Sequence changes in a minibinder against a glycine betaine monooxygenase reductase domain

The target is the FAD-binding FR-type domain of the glycine betaine monooxygenase reductase subunit from Pseudomonas aeruginosa.

Target sequence: NGRHLVRCVKVIQETWDVRTFCFMADQPILFFFKPGQFVTLELEIDGEPVMRSYTISSSPSVPYSFSITIKRVPGGRVSNWLHDNLKEGQELPVHGPVGLFNAI

Starting binder sequence: PSSEEERAVIREIERRLRDFERFVRNNDFSEEQLQLLGQAFESSLRRLLRSSGIYTDKVLIKINEALERAQDLVDELIRELRRRQ

Predicted complex (target, then binder):
């Protein structure tokens, strides 16, 4: 099963419309990914399940966390929801490529 | 990568999005077909990113924008189909 719970541990406001969301697992694990790989977030928006894929923006050489960098899309459903609602401390399930999560 | 290489990848992402949007709007696809087309578009961008080897923040952000617009459009069209049933 490639589904894992992660916690948003940092939100960085890069510009007025771009945020970077940093995630770690609740367990001491490492994230093994290659540059250009995607992660899929499992969200609930207005009572509906939503699955959306995003590029991983963090370096695989610092595997203790992973980050996504999201610009608000005018009229966009998920980018605006993430900016407005995803806060430090919140958990969500994610799905990743094979080998993304390994116990330390 | 050079600024020219980066701009070329960004233009190609934008072109693929415009082509995808036109394709799905101008045809009467079923809900299942729309879901598969959304997945195919994501795969197309994944392959483009991989083949380019250009992983600058600007390119990664553009990919995310394109994915969102494509998926929002697919979701919108599926909602329209469901209302007509």
């Amino acid at each position: 099963n490639g589904r894992h719970l992660v916690r948003c541990v940092k939100v960085i406001q890069e510009t007025w419309d771009v945020r970077t969301f940093c995630f770690m697992a609740d367990q001491p694990i490492l994230f093994f990914f290659k540059p250009g790989q995607f992660v899929t977030l499992e969200l609930e928006i207005d009572g509906e399940p939503v699955m959306r894929s995003y590029t991983i923006s963090s370096s695989p050489s610092v595997p203790y966390s992973f980050s996504i960098t999201i610009k608000r899309v005018p009229g966009g459903r998920v980018s605006n929801w993430l900016h407005d609602n995803l806060k430090e401390g919140q958990e969500l399930p994610v799905h990743g490529p094979v080998g993304l999560f390994n116990a330390i | 990568p050079s600024s020219e290489e980066e701009r070329a990848v960004i233009r190609e992402i934008e072109r693929r999005l415009r082509d995808f949007e036109r394709f799905v709007r101008n045809n009467d696809f079923s809900e299942e077909q729309l879901q598969l087309l959304g997945q195919a578009f994501e795969s197309s961008l994944r392959r483009l990113l991989r083949s380019s080897g250009i992983y600058t923040d600007k390119v990664l952000i553009k990919i995310n924008e394109a994915l969102e617009r494509a998926q929002d459009l697919v979701d919108e069209l599926i909602r329209e189909l469901r209302r007509r049933q």

All structures and outcomes described here are computed predictions, not laboratory measurements.

1. The first candidate changes the binder from L to F at position 60 and R to E at position 69. Predicted affinity decreases relative to the starting design, which remains the reference (the best design so far). In helix 3, binder L60 lies against target T55 and S57, and binder R69 against target V73. The candidate cannot be placed reliably on the target, so crowding by the ring and the charge reversal are both only possible causes.

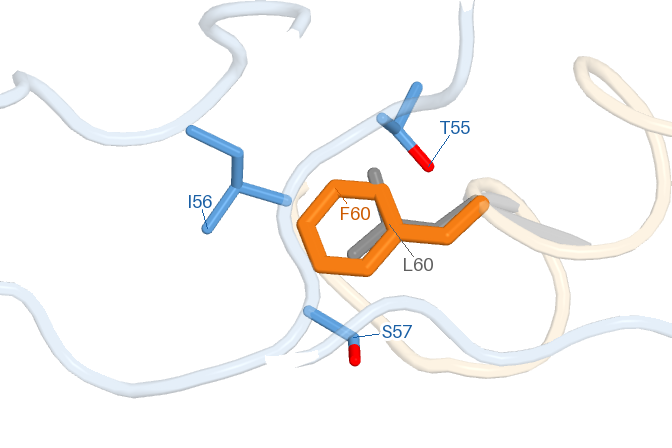
L to F at binder position 60, with the old side chain in gray, the new one in orange, and target T55, I56 and S57 in blue. Each close-up shows one of several predicted models, with close polar atoms joined by dashes; the text goes by what most predictions agree on, which may be fewer bonds.

2. Changing R to W at position 46 and Q to D at position 71 gives a much poorer predicted binder. In the reference, binder R46 in helix 2 rests on target F38, and binder Q71 in helix 3 on target R52. No dependable binding mode emerges. The rigid indole may not fit where a flexible chain does, or aspartate may be too short to keep the packing.

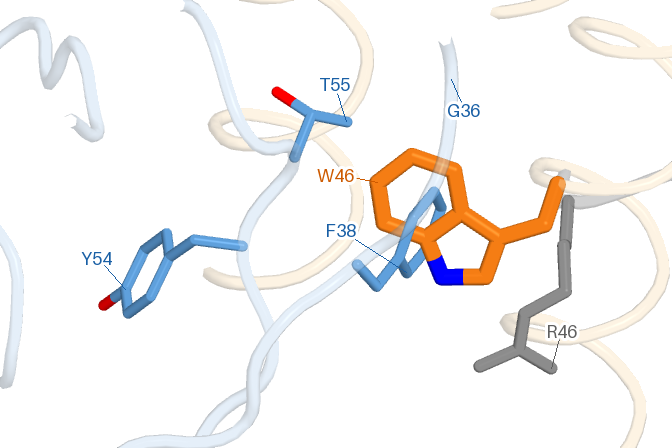
R to W at position 46, overlaid on the reference pose near target G36, F38, Y54 and T55.

3. With Q to V at position 71 and D to Q at position 72, predicted affinity decreases sharply. Binder D72, in helix 3, forms a salt bridge with target R52 and a hydrogen bond to the backbone of target R77. Neutral glutamine cannot supply that salt bridge, and valine is less suited to a helix. Either could matter, but the candidate's contacts are uncertain.

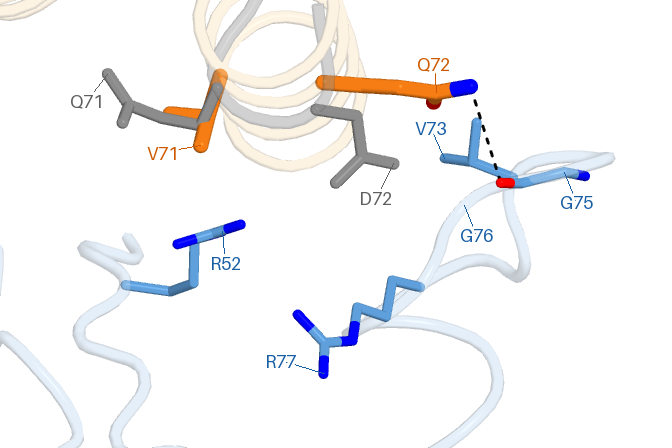
D to Q at position 72 and Q to V at position 71, with target R52, V73 and R77.

4. The candidate carrying L to Y at position 49 and R to K at position 69 is a far poorer predicted binder. Binder L49, in helix 2, sits against target G36, where a larger aromatic group might collide with the backbone. Lysine keeps the charge of binder R69 beside target V73. Without a reliable model of the complex, neither change can be cleared.

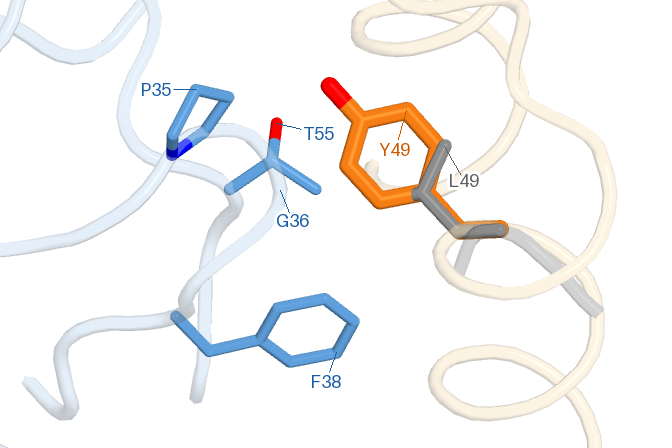
L to Y at position 49, overlaid on the reference pose near target P35, G36, F38 and T55.

5. Changing N to D at position 64 and Q to M at position 71 decreases predicted affinity. Binder N64, in helix 3, hydrogen bonds to target T55 and to the backbones of T55 and T69. Aspartate, lacking the amide donor, keeps only the T55 bonds, while methionine preserves packing on target R52. Binder E68 gains a hydrogen bond to target Y54, but binder E42 leaves target F38, and binder L60 loses its backbone bond to target T55 and its contact with S57. These losses may outweigh the gain.

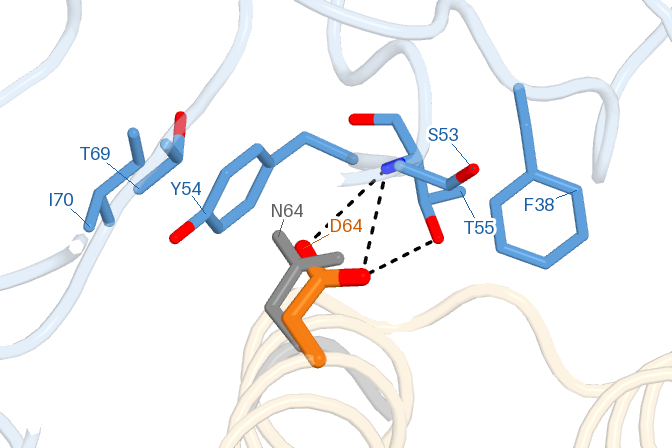
N to D at position 64, with target Y54, T55 and T69.

6. This candidate combines L to H at position 67 with D to E at position 72, and its predicted affinity decreases greatly. Binder L67, in helix 3, makes a hydrophobic contact with target F38 that polar histidine may serve less well. Glutamate retains the charge facing target R52 but extends it by one carbon, which could disturb the pairing. The modelled placement is too uncertain to test either idea.

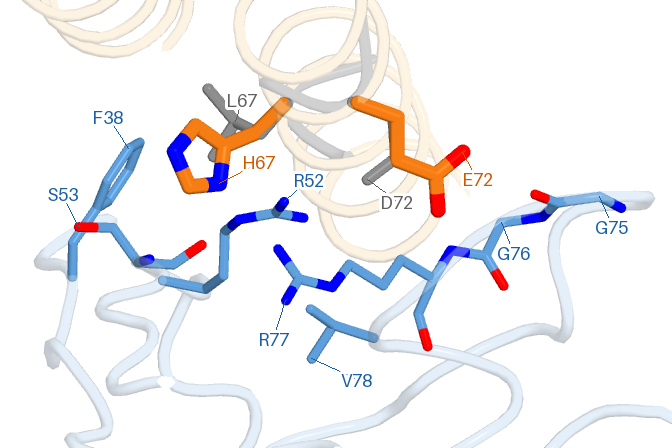
D to E at position 72 and L to H at position 67, overlaid on the reference pose near target F38, R52 and R77.

7. Changing I to L at position 63 and D to M at position 72 yields a much poorer predicted binder, with no trustworthy bound arrangement. Binder I63, in helix 3, touches target F38 and T55, and leucine offers similar hydrophobicity in a different shape. Methionine removes the carboxylate that engages target R52 and R77, making it the likelier cause, although it is not tested alone.

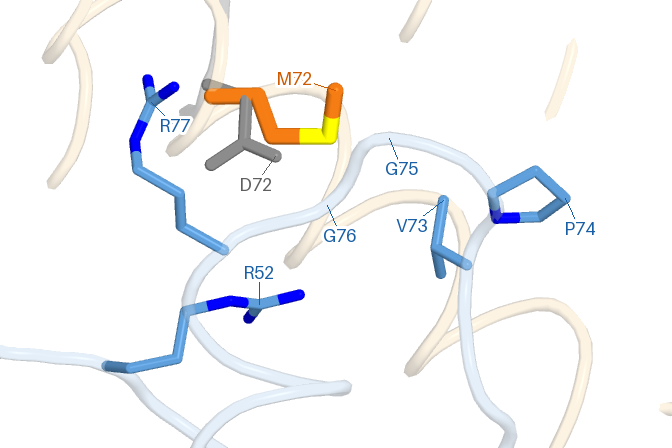
D to M at position 72, with target R52, G76 and R77.

8. With E to L at position 21 and D to E at position 75, predicted affinity increases, and this candidate becomes the reference. Position 21, in helix 1, has no consistent target contact with either residue. In helix 3, binder E75 keeps the salt bridges that D75 makes with target R52 and R77. The unchanged contacts do not explain the gain, though glutamate's longer reach or greater helix propensity could contribute.

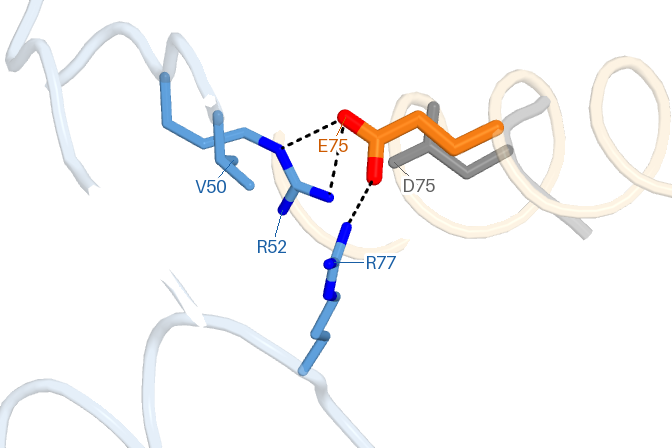
D to E at position 75, with target V50, R52 and R77.

9. Changing D to N at position 28 and Q to M at position 71 leaves predicted affinity about the same, and the candidate is not adopted. Binder position 28 lies in a loop with no lasting target contact. Binder M71 rests against target R52 as glutamine does, suggesting that this contact does not require an amide.

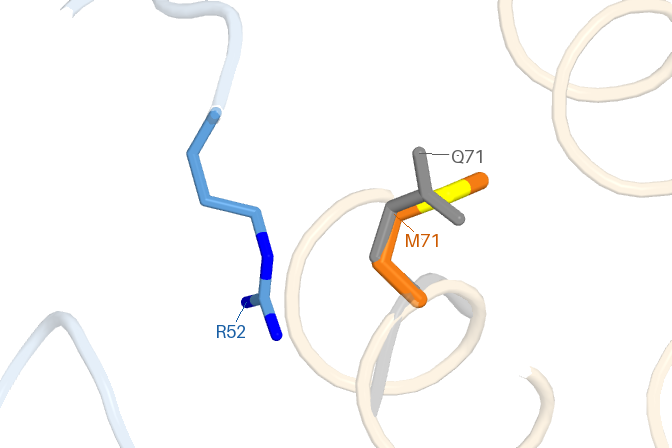
Q to M at position 71, beside target R52.

10. The candidate with Y to Q at position 55 and L to N at position 60 is a poorer predicted binder. Binder Y55, in a loop, covers target P35 and G36, whereas glutamine hydrogen bonds to the target backbone at G36 and I56. Binder N60 bonds to target T55 but gives up leucine's packing on T55 and S57. Although binder I61 and N64 gain contacts with target V18 and I70, respectively, the new polar bonds appear not to repay the lost hydrophobic packing.

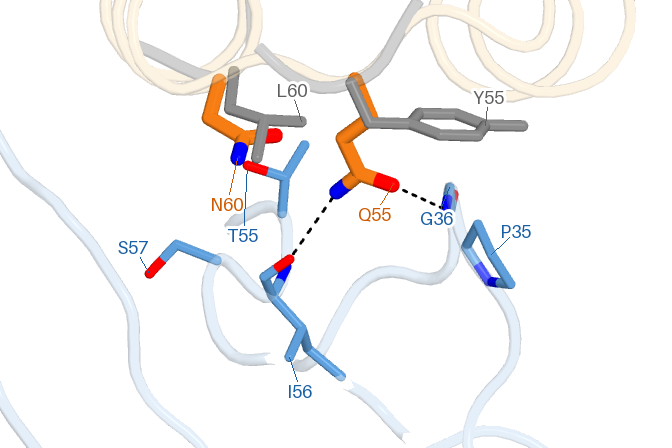
L to N at position 60 and Y to Q at position 55, with target P35, G36, T55, I56 and S57.

11. On changing E to Q at position 65 and E to V at position 75, predicted affinity decreases steeply. Binder Q65, in helix 3, keeps the contact with target V73 and adds one with K71. Binder V75 only grazes target R52, and the salt bridges to R52 and R77 disappear. Losing this acidic partner for two arginines is the most plausible cause.

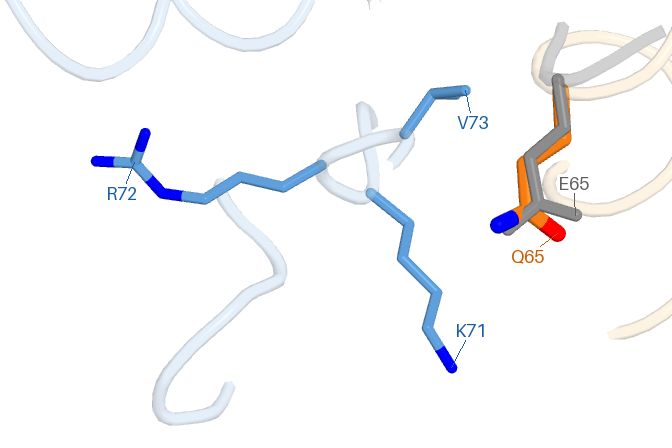
E to Q at position 65, with target K71, R72 and V73.

12. Changing E to L at position 42 and E to R at position 65 produces a far poorer predicted binder, whose position on the target is unresolved. Leucine cannot reproduce the hydrogen bond from binder E42, in helix 2, to target S53. Binder E65 touches target V73, and an arginine there may be repelled by nearby target K71.

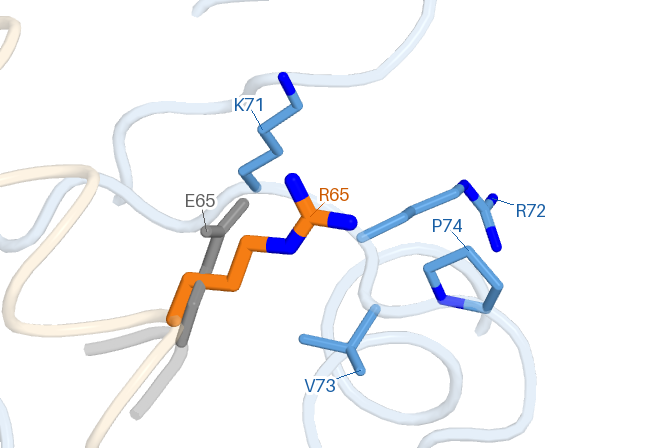
E to R at position 65, with target K71, R72, V73 and P74.

13. With Y to V at position 55 and D to N at position 72, predicted affinity decreases greatly, and no convincing complex is obtained. Valine offers less surface to target P35 and G36, while asparagine keeps aspartate's shape without the charge that pairs with target R52. Candidates with Q, E, M or N at binder position 72 all fare badly, suggesting that both charge and length matter, though each carries a second change.

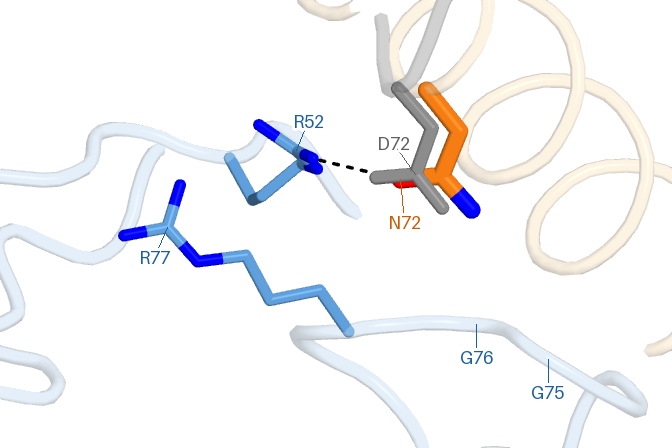
D to N at position 72, with target R52, G75, G76 and R77.

14. Changing A to R at position 40 and Q to M at position 71 gives a much better predicted binder, which becomes the reference. Position 40, in helix 2, has no persistent target contact before or after, and binder M71 keeps the packing on target R52. Since methionine brings no evident gain in candidates 5 and 9, binder R40 or the combination may be responsible. The contacts do not show how.

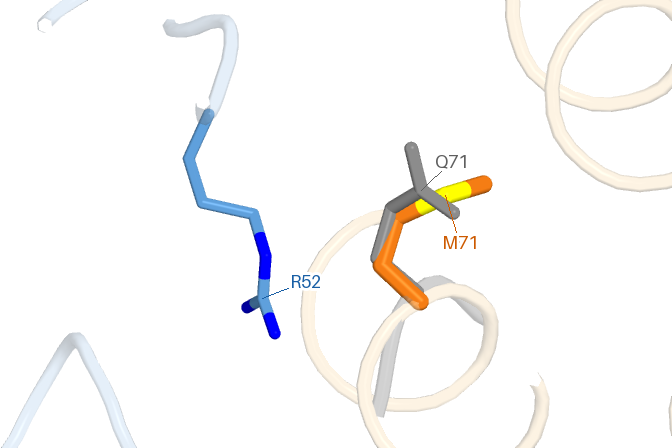
Q to M at position 71, with target R52.

15. This candidate changes L to H at position 49 and I to F at position 61, and predicted affinity decreases. Binder H49 touches target T55 in place of leucine's G36 and F38. In helix 3, binder F61 keeps the contacts with target T69 and K71 and adds V18. Binder R46 gains hydrogen bonds to target S53 and T55, but binder I63 leaves target F38, and binder L60 loses its backbone bond to target T55 and its contact with S57. Thinner packing around target F38 may outweigh the additions.

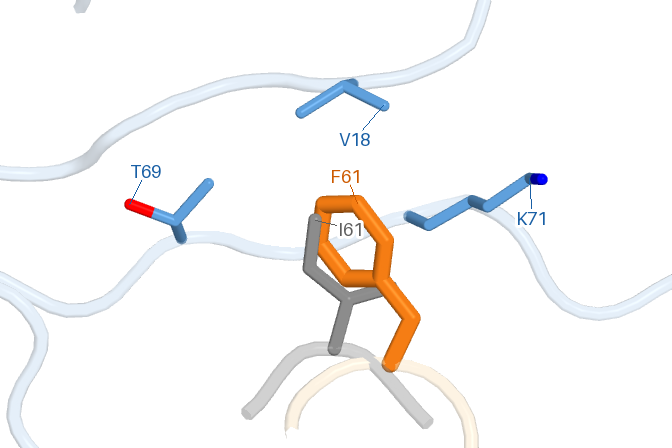
I to F at position 61, with target V18, T69 and K71.

16. With R to K at position 46 and N to D at position 64, predicted affinity increases, and both changes pass into the reference. Binder K46 stays against target F38. Binder D64 keeps its contact with target Y54 and its hydrogen bonds to T55, adds packing on T55, and loses the backbone bond to T69. Binder L60 also loses its backbone bond to target T55, and binder I61 its contact with target T69, so the contacts do not readily explain the gain. Given candidate 5, any benefit of aspartate seems to depend on the surrounding sequence.

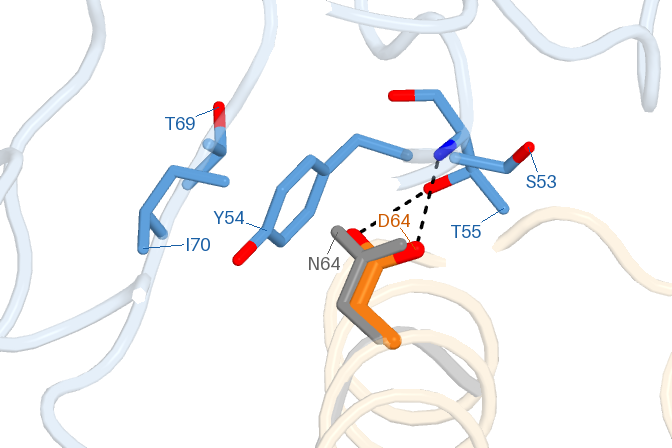
N to D at position 64, with target S53, Y54, T55 and T69.

17. Changing Y to R at position 55 and D to N at position 64 makes a poorer predicted binder. The three contacts lost in candidate 16 return, but binder N64 no longer packs against target T55. Binder R55 touches target P35 without reaching G36, and binder L49 loses target F38. As in candidate 10, removing the aromatic ring may be costly, though its effect cannot be separated from the reversion.

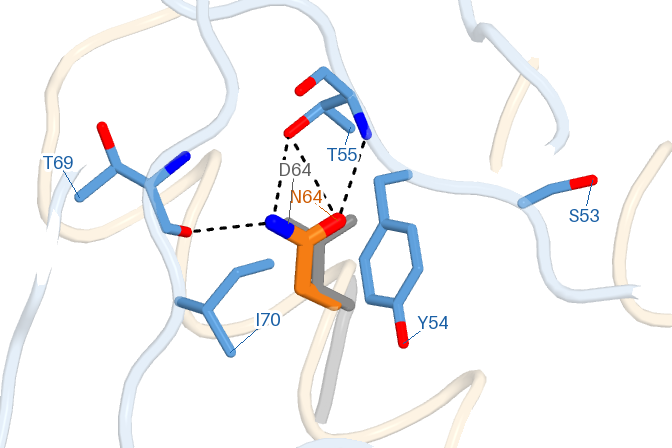
D to N at position 64, with target S53, Y54, T55 and T69.

18. On changing E to F at position 68 and E to Q at position 75, predicted affinity decreases sharply, and the binder has no well-defined placement. Binder E68, in helix 3, nestles against target V73, G76, V78 and S79, hydrogen bonding to S79 and the backbone of R77, V78 and S79. Backbone amides at the start of a helix suit a carboxylate, and phenylalanine cannot replace those bonds. Binder Q75 also lacks the charge to pair with target R52 and R77, so both changes probably contribute.

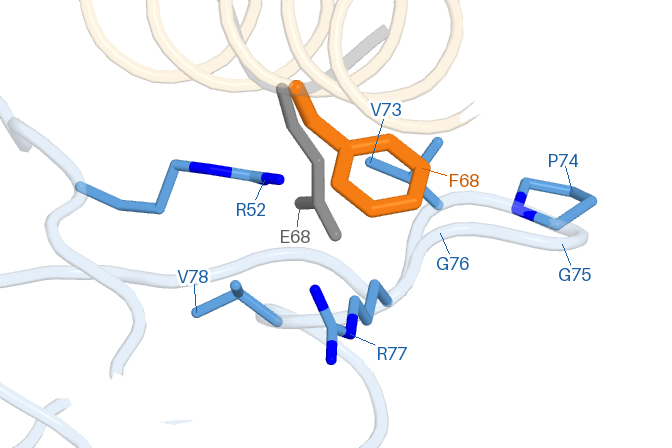
E to F at position 68, overlaid on the reference pose near target V73, G76, R77 and V78.

Candidate 16 is the best design overall, a far better predicted binder than the start, with a confidently modelled interface. It carries E to L at position 21, A to R at 40, R to K at 46, N to D at 64, Q to M at 71 and D to E at 75.

Final binder sequence: PSSEEERAVIREIERRLRDFLRFVRNNDFSEEQLQLLGQRFESSLKRLLRSSGIYTDKVLIKIDEALERAMDLVEELIRELRRRQ

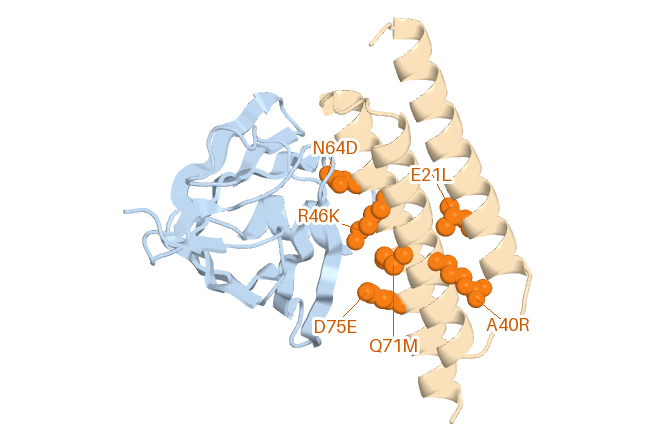
The final complex, with the target in pale blue, the binder in pale orange, and side chains that differ from the start as orange spheres.

The predictions favor a binder with an acidic face on helix 3. Binder E68 caps the target helix at R77 to S79, a short aspartate at binder position 72 pairs with target R52, and binder E75 bridges target R52 and R77, with binder M71 packed against R52. They also favor hydrophobic side chains at binder positions 49, 60, 63 and 67 around target G36, F38 and T55, and tyrosine at binder position 55 over target P35 and G36. Binder D64 or N64 supplies hydrogen bonds to target T55, and binder E42 to target S53.

The predictions disfavor removing these acids from positions 68, 72 or 75, lengthening residue 72, or trading hydrophobic packing for polar contacts. Aromatic bulk at binder positions 46, 49, 60 or 61 and positive charge at 65 also accompany lower predicted affinity. Because every candidate carries two changes, each preference for a single position remains an inference.